Designing a minibinder for a bacterial four-helix bundle

How do you hold on to a helical surface that is oily in some places and charged in others? A binder has to cover the nonpolar side chains, yet any charge it pulls away from water needs a partner in return. That is the problem posed by our target, a four-helix bundle protein from the bacterial candidate phyla.

Here is the target sequence: MPIKSFRDLEVYNESLELAIEVDKLLRTFPKDEKFLLIDQMKRASRGIAPLIAEGYAKRESIKEFQKFVRDALAEANEMLTHLELAIRFKYVKDQETGTGLIEGYDRLGKKLTNLKDHWQNFK

And here is our starting binder, 70 residues in three helices: MSKEKLDIYWAVRGISQVNFIRQNIDDVEFAEKQAKKLKEIIKGLDPESKKIAEKSLKEIEKYLKKKKAQ

Here is the predicted structure of the unmutated complex.
Amino acid sequence: MPIKSFRDLEVYNESLELAIEVDKLLRTFPKDEKFLLIDQMKRASRGIAPLIAEGYAKRESIKEFQKFVRDALAEANEMLTHLELAIRFKYVKDQETGTGLIEGYDRLGKKLTNLKDHWQNFK
Amino acid sequence: MSKEKLDIYWAVRGISQVNFIRQNIDDVEFAEKQAKKLKEIIKGLDPESKKIAEKSLKEIEKYLKKKKAQ
């Protein structure tokens, strides 16, 4: 399958979709409890797509590609922790939204791992 | 965030980071980068959580140092 741009990457598009859904979720968090966790979730969720794009830009070097994809994976993994804590702190009012986001970031992480390990097979 | 929630947040971040590093310990350069993040998390920990995380960090760093020497 020909990949002509980082915008063709499934992980890139999914990371953007997840970040948008996280933004919607964060707007429902209690006003008094929004500083650290909200800032961390914004940073982690929004940082994934640019890391994927940078890895794609440097894809002639398999090591550079894998480096940025690993960084994207680290941010996706961080989101799992943030979402678990948000649920335990009772910031997430709609449980289906919370579990859906956790499943989304878990699936994204698996796809990032597969992309990192098998990029040579797709070129 | 309340002090209690803040302490819980950083403690869980620390535990999660240690687990993530160990799951990726075969990627020495990546694990070293993630250990640097753990050092920053440790700065936010209460004293008891800090002791636990620092012990884990020392174990990870010892392992990585040995792998780099090979």

All the structures and effects I describe are a model's predictions, plausible but untested by experiment.

At the outset, the binder's first helix runs from the target's Leu36 and Phe89, past its Glu78 and Thr81, to its Ala74. The second helix meets the target around Arg70, Asp71 and Glu75. A script picks the substitutions, always in the binder, and each mutant is built on the running best.

We begin with Asn24→His + Ala53→Met, and the model reports improved binding. Neither original residue has a lasting contact with the target. His24, in the first helix, now just grazes the target's Leu73, while Met53, in the third, stays out of the interface. That explains little, and we cannot credit either alone. Both are carried forward.

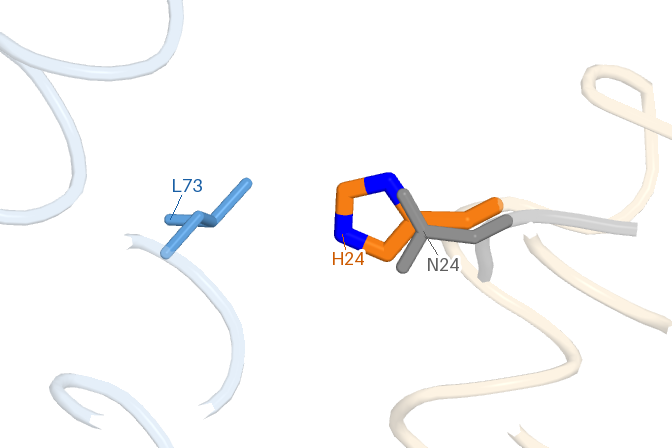
Asn24→His is shown beside target Leu73, with the old side chain gray, the new one orange and the target blue. Each close-up shows one of several predicted models, with close polar atoms joined by dashes; only those that persist from model to model count as bonds in the text.

Next to the running best, Phe20→Arg + Gln34→Gly is predicted to bind far worse. The binder's Phe20 normally lies against the target's Leu73, Ala74 and Asn77, and its Gln34 brushes that same alanine. The mutant cannot be placed reliably on the target. Arginine probably suits this largely nonpolar patch poorly, and glycine may loosen the second helix.

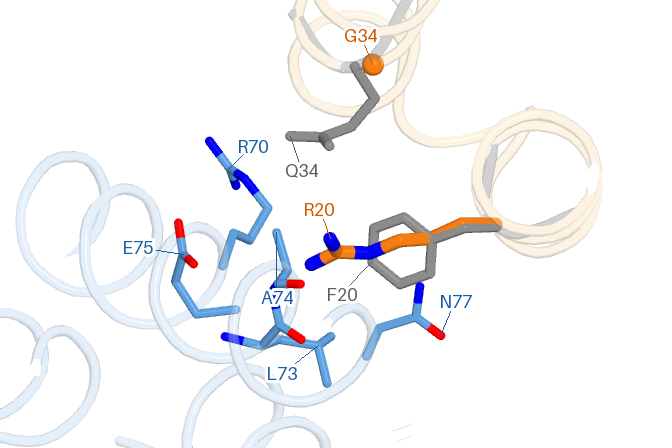
Phe20→Arg + Gln34→Gly is laid onto the earlier design's pose, with target Arg70, Leu73, Ala74, Glu75 and Asn77.

The computed affinity of Leu45→Val + Ser49→His comes out ahead. Position 45 is in a binder loop and position 49 in the third helix, and neither engages the target before or after, so the contacts offer no explanation. This mutant becomes the running best.

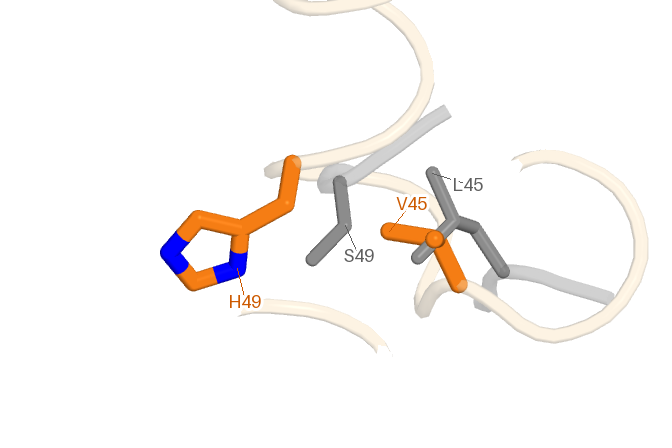
Leu45→Val + Ser49→His is shown with no target residue near enough to draw.

For Arg13→Lys + Phe20→Ser, the model reports severely impaired binding. In the running best, Arg13 reaches from the first helix to form a salt bridge with the target's Glu78 and lean on its Thr81 and His82. The mutant has no dependable bound structure. Lysine keeps the charge with less reach, while serine gives up the ring at position 20, and either could be costly.

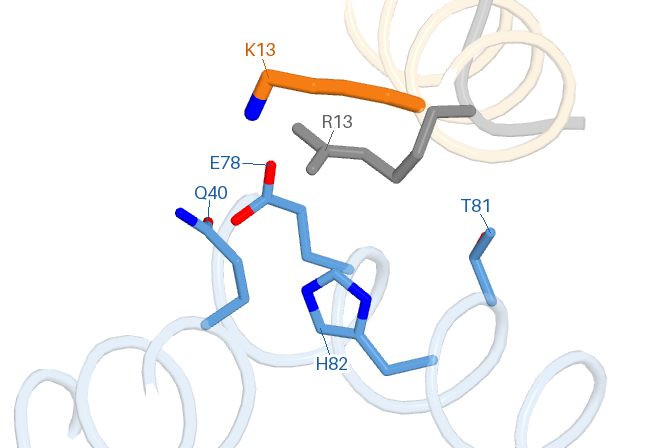
Arg13→Lys is shown with target Gln40, Glu78, Thr81 and His82.

Compared with the running best, Leu6→Lys + Arg13→Met + Gln17→Lys is expected to bind about equally well. Lys6 loses leucine's faint touch on the target's Leu36. Met13 preserves the packing against the target's Glu78, Thr81 and His82, but cannot form a salt bridge. Meanwhile Lys17, one helical turn along, pairs with that glutamate, where glutamine had no regular partner. Arginine's jobs appear to have been shared out. The running best stays.

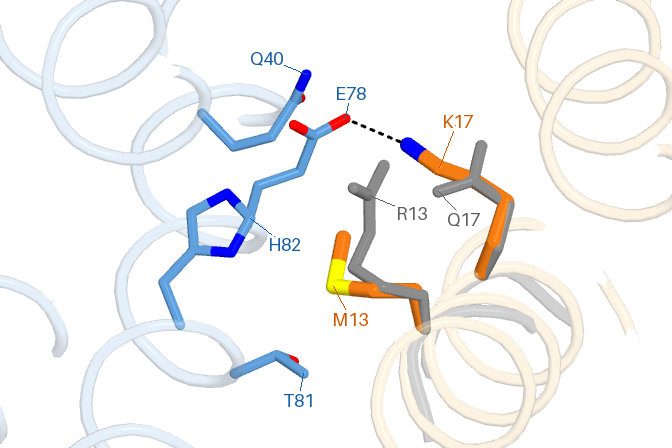
Arg13→Met + Gln17→Lys is shown with target Gln40, Glu78, Thr81 and His82.

Now take Leu6→Lys + Arg13→Met, whose predicted affinity comes out far behind the running best. The arginine salt bridge is gone, and no convincing complex emerges. This mutant differs from the previous one only in lacking Lys17, so here we can isolate an effect: that lysine makes up the loss. I infer that the target's Glu78 needs a positive partner from this stretch of helix.

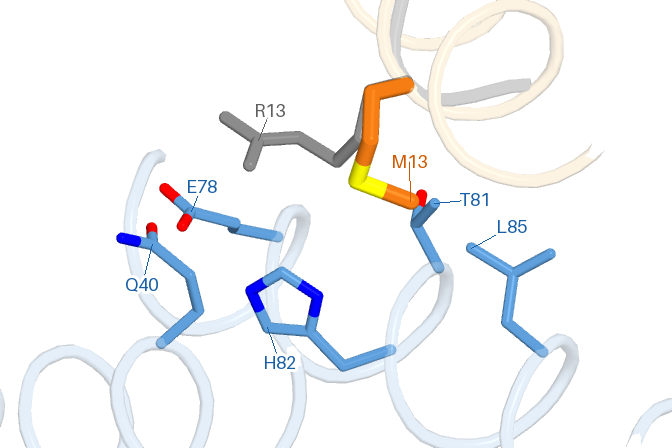
Arg13→Met is laid onto the earlier design's pose, with target Gln40, Glu78, Thr81, His82 and Leu85.

With Leu6→Lys + Ala11→His + Gly14→Ala, the model gives improved binding. None of these new first-helix residues holds a contact with the target, and the light touch on its Leu36 disappears. The binder's Arg13 and Lys37 even come close to the target's like-charged Arg43, so the contacts do not account for the gain. Alanine may steady the helix better than glycine, but no mutant tests that alone. All three substitutions join the running best.

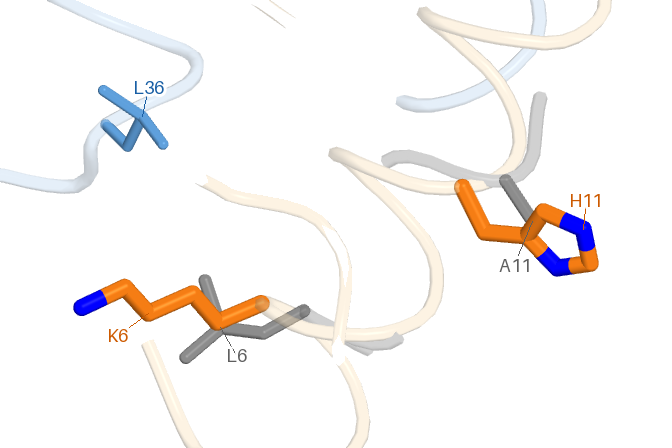
Leu6→Lys + Ala11→His is shown with target Leu36.

Against this new running best, Phe20→Val + Phe30→Tyr is predicted to bind far worse. The original rings converge on the target's Ala74 from neighboring helices, with Phe20 also covering target Asn77 and Phe30 target Arg70. The mutant's placement is uncertain. Valine is shorter and less comfortable in a helix, and tyrosine adds a hydroxyl that needs a partner, but we cannot divide the blame.

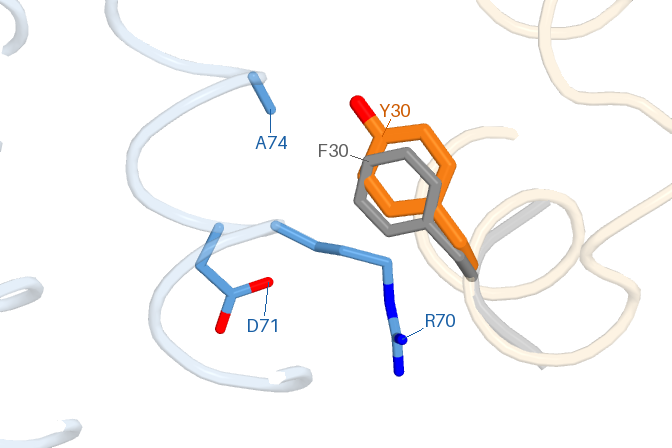
Phe30→Tyr is laid onto the earlier design's pose, with target Arg70, Asp71 and Ala74.

The modelled affinity of Trp10→Leu + Ser16→Leu comes out far behind. In the first helix, Trp10 rests on the target's Leu36, a contact that leucine fails to keep. Leu16 still meets the target's Thr81 but cannot make serine's hydrogen bond to it. Elsewhere, the binder's Tyr9 picks up target Phe89, while its Arg13 stops packing against target Glu78 and His82. Perhaps the altered bulk shifts how the helix sits.

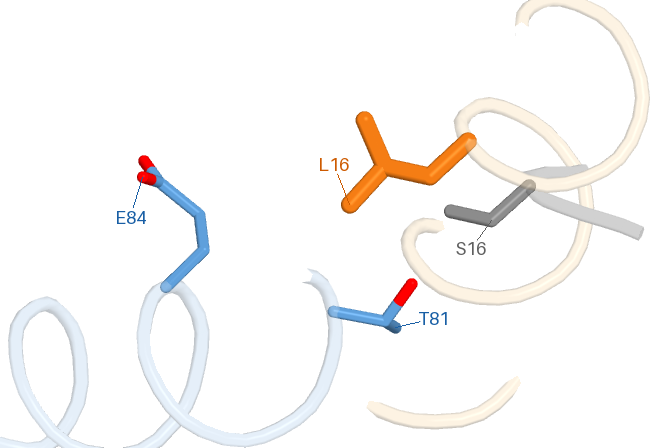
Ser16→Leu is shown with target Thr81 and Glu84.

For Trp10→Tyr + Asn19→Ser, the prediction is impaired binding. Tyrosine only skims the target's Leu36, where tryptophan makes solid contact, and binder position 19 is off the interface either way. The binder's Lys5 gains a hydrogen bond to target Tyr91, but its Arg13 loses packing on target Glu78. Both smaller residues tried at position 10 cover the leucine less well, which suggests that the broad indole ring is useful.

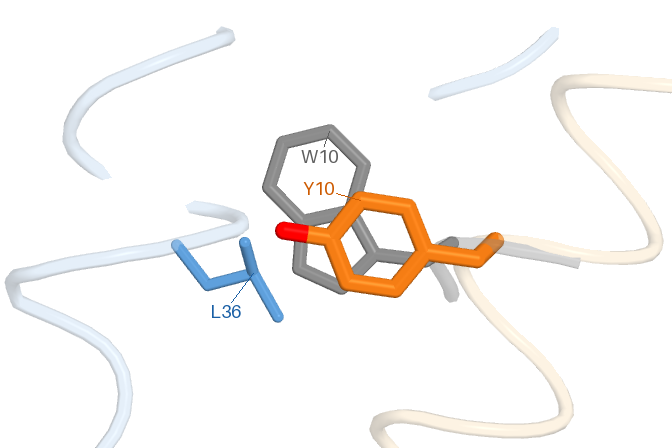
Trp10→Tyr is shown with target Leu36.

Next to the running best, Lys5→Trp + Asp27→Trp + Lys37→Arg is expected to bind far worse. Before the change, Lys5 lies along the target's Phe89, the loop residue Asp27 pairs with its Arg70, and Lys37, in the second helix, bridges its Glu75 and Glu78. Afterward there is no trustworthy arrangement to inspect. Losing aspartate's charge, adding bulky rings or reshaping the bridging side chain could each contribute.

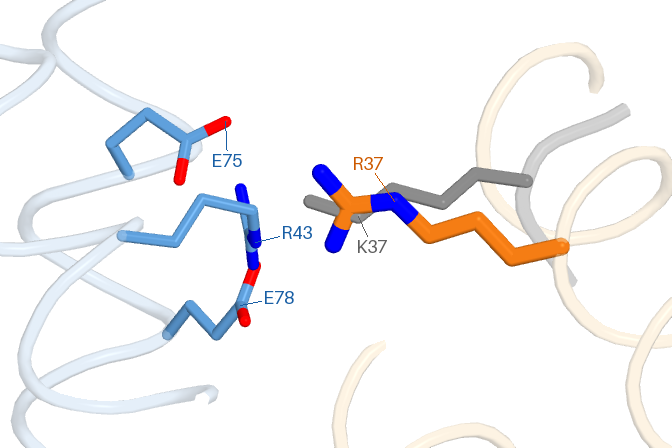
Lys37→Arg is laid onto the earlier design's pose, with target Arg43, Glu75 and Glu78.

The computed affinity of Ile8→Glu + His49→Ser comes out roughly even. Glutamate keeps isoleucine's contact with the target's Phe89 and adds a salt bridge to its Arg88, while binder position 49 remains out of contact. The new ion pair may only repay the cost of shedding water, or the substitutions may offset each other. Neither is kept.

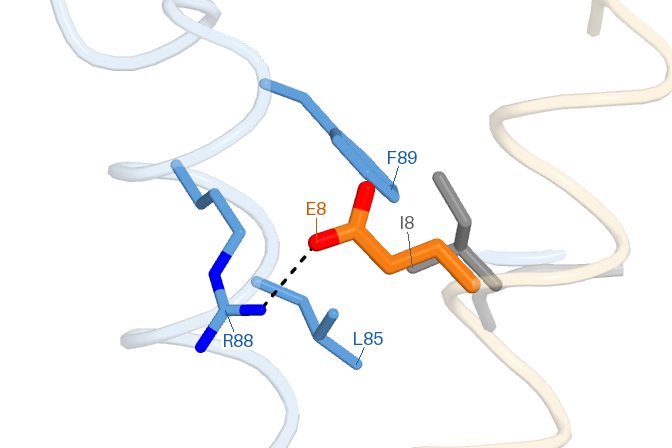
Ile8→Glu is shown with target Leu85, Arg88 and Phe89.

For Arg13→Ile + Phe20→Ile + Lys37→Ile, the model reports greatly impaired binding. It settles on no clear way of docking the mutant. Isoleucine can replace neither the salt bridges to the target's Glu75 and Glu78 nor the flat ring over its Ala74. Nonpolar bulk is probably a poor answer to those acidic side chains.

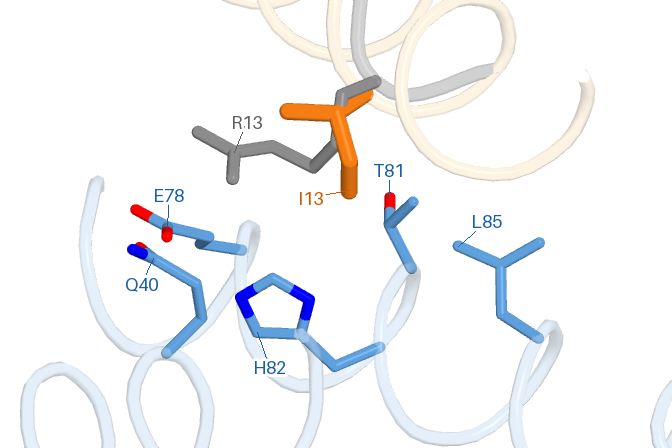
Arg13→Ile is shown with target Gln40, Glu78, Thr81, His82 and Leu85.

Set beside the running best, Tyr9→Leu + Phe20→Ser is predicted to bind far worse. The binder's Tyr9 ordinarily nestles among the target's Leu36, Leu37, Gln40, His82 and Leu85. With that ring and the one at position 20 gone, the bound geometry is unresolved. Leucine may fill the space poorly, but every mutant lacking Phe20 fares badly, so tyrosine's share is unknown.

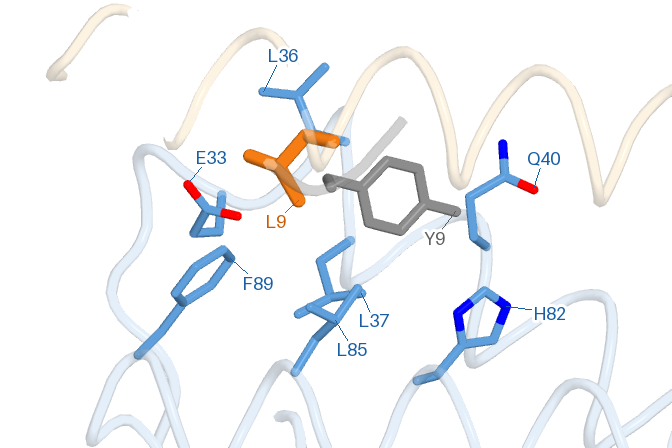
Tyr9→Leu is shown with target Glu33, Leu36, Leu37, Gln40, His82, Leu85 and Phe89.

The predicted affinity of Lys6→Leu + Ser16→Gly comes out behind. Leu6 recovers its glancing contact with the target's Leu36. Glycine forfeits the hydrogen bond to the target's Thr81 and only brushes that residue and Asn77. The binder's Arg13 now leans on the threonine, and its Lys37 loses the salt bridge to target Glu75. Both larger and smaller replacements for serine thus accompany a decline, which hints that its hydroxyl matters.

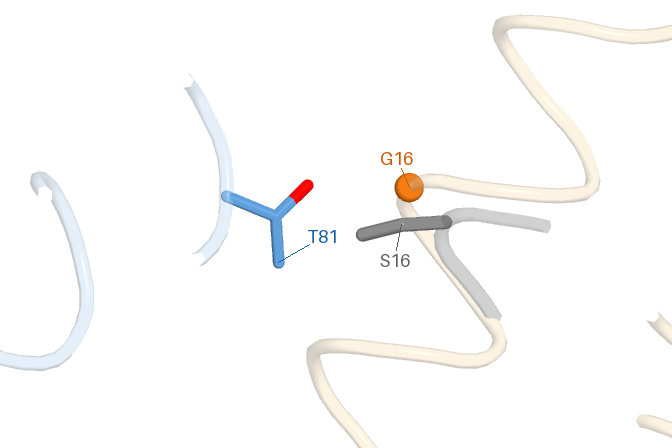
Ser16→Gly is shown with target Thr81.

For Arg13→Tyr + Lys37→Arg, the model gives sharply impaired binding. Tyr13 still touches the target's Glu78, but offers a hydrogen bond in place of a salt bridge and loses target His82. Arg37 remains near the target's Arg43 and pairs with its Glu78, but lets go of its Glu75. Poorer pairing with these glutamates is a likely cause.

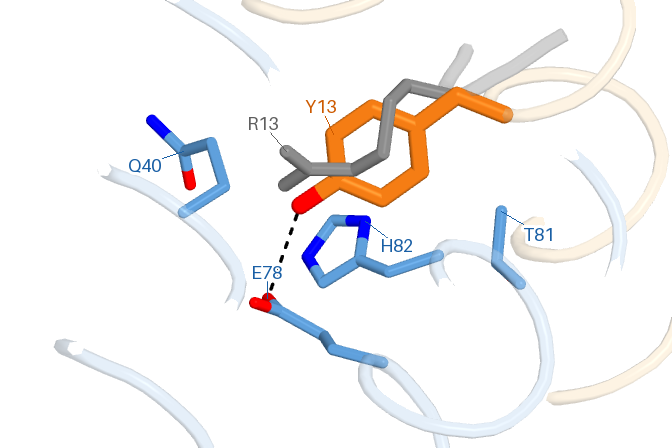
Arg13→Tyr is shown with target Gln40, Glu78, Thr81 and His82.

So the best design overall carries Leu6→Lys + Ala11→His + Gly14→Ala + Asn24→His + Leu45→Val + Ser49→His + Ala53→Met. It is predicted to bind far better than the start, and its interface is modelled with confidence. None of the new residues makes a lasting target contact, so the benefit may be indirect, perhaps through the binder's own fold.

Here is its sequence: MSKEKKDIYWHVRAISQVNFIRQHIDDVEFAEKQAKKLKEIIKGVDPEHKKIMEKSLKEIEKYLKKKKAQ

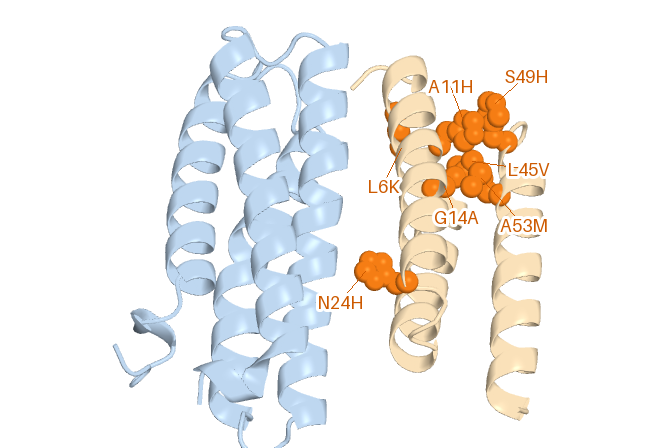
The whole final complex is shown with the target pale blue, the binder pale orange and the side chains that differ from the start as orange spheres.

What, then, does this target want? At one end, the predictions favor broad nonpolar cover of its Leu36, Leu37, Leu85 and Phe89, supplied by the binder's aromatic Tyr9 and Trp10 along with Met1, Lys5, Ile8 and Val12. At the other, they favor the binder's Phe20 and Phe30 rings over target Ala74. In between, they favor a small hydrogen-bonding residue, the binder's Ser16, opposite target Thr81.

They also favor matched charges: binder Asp27 with target Arg70, binder Lys33 with target Asp71, binder Lys37 with target Glu75 and Glu78, and binder Arg13 with that same Glu78, although Met13 with Lys17 can stand in for the arginine. Since the substitutions come in groups, most of these preferences remain inferences. On that footing, the predictions argue against shrinking the aromatic side chains, removing the serine hydroxyl or taking positive partners from the central glutamates, and even swaps between lysine and arginine deserve caution. They favor keeping this binding face and varying the positions around it.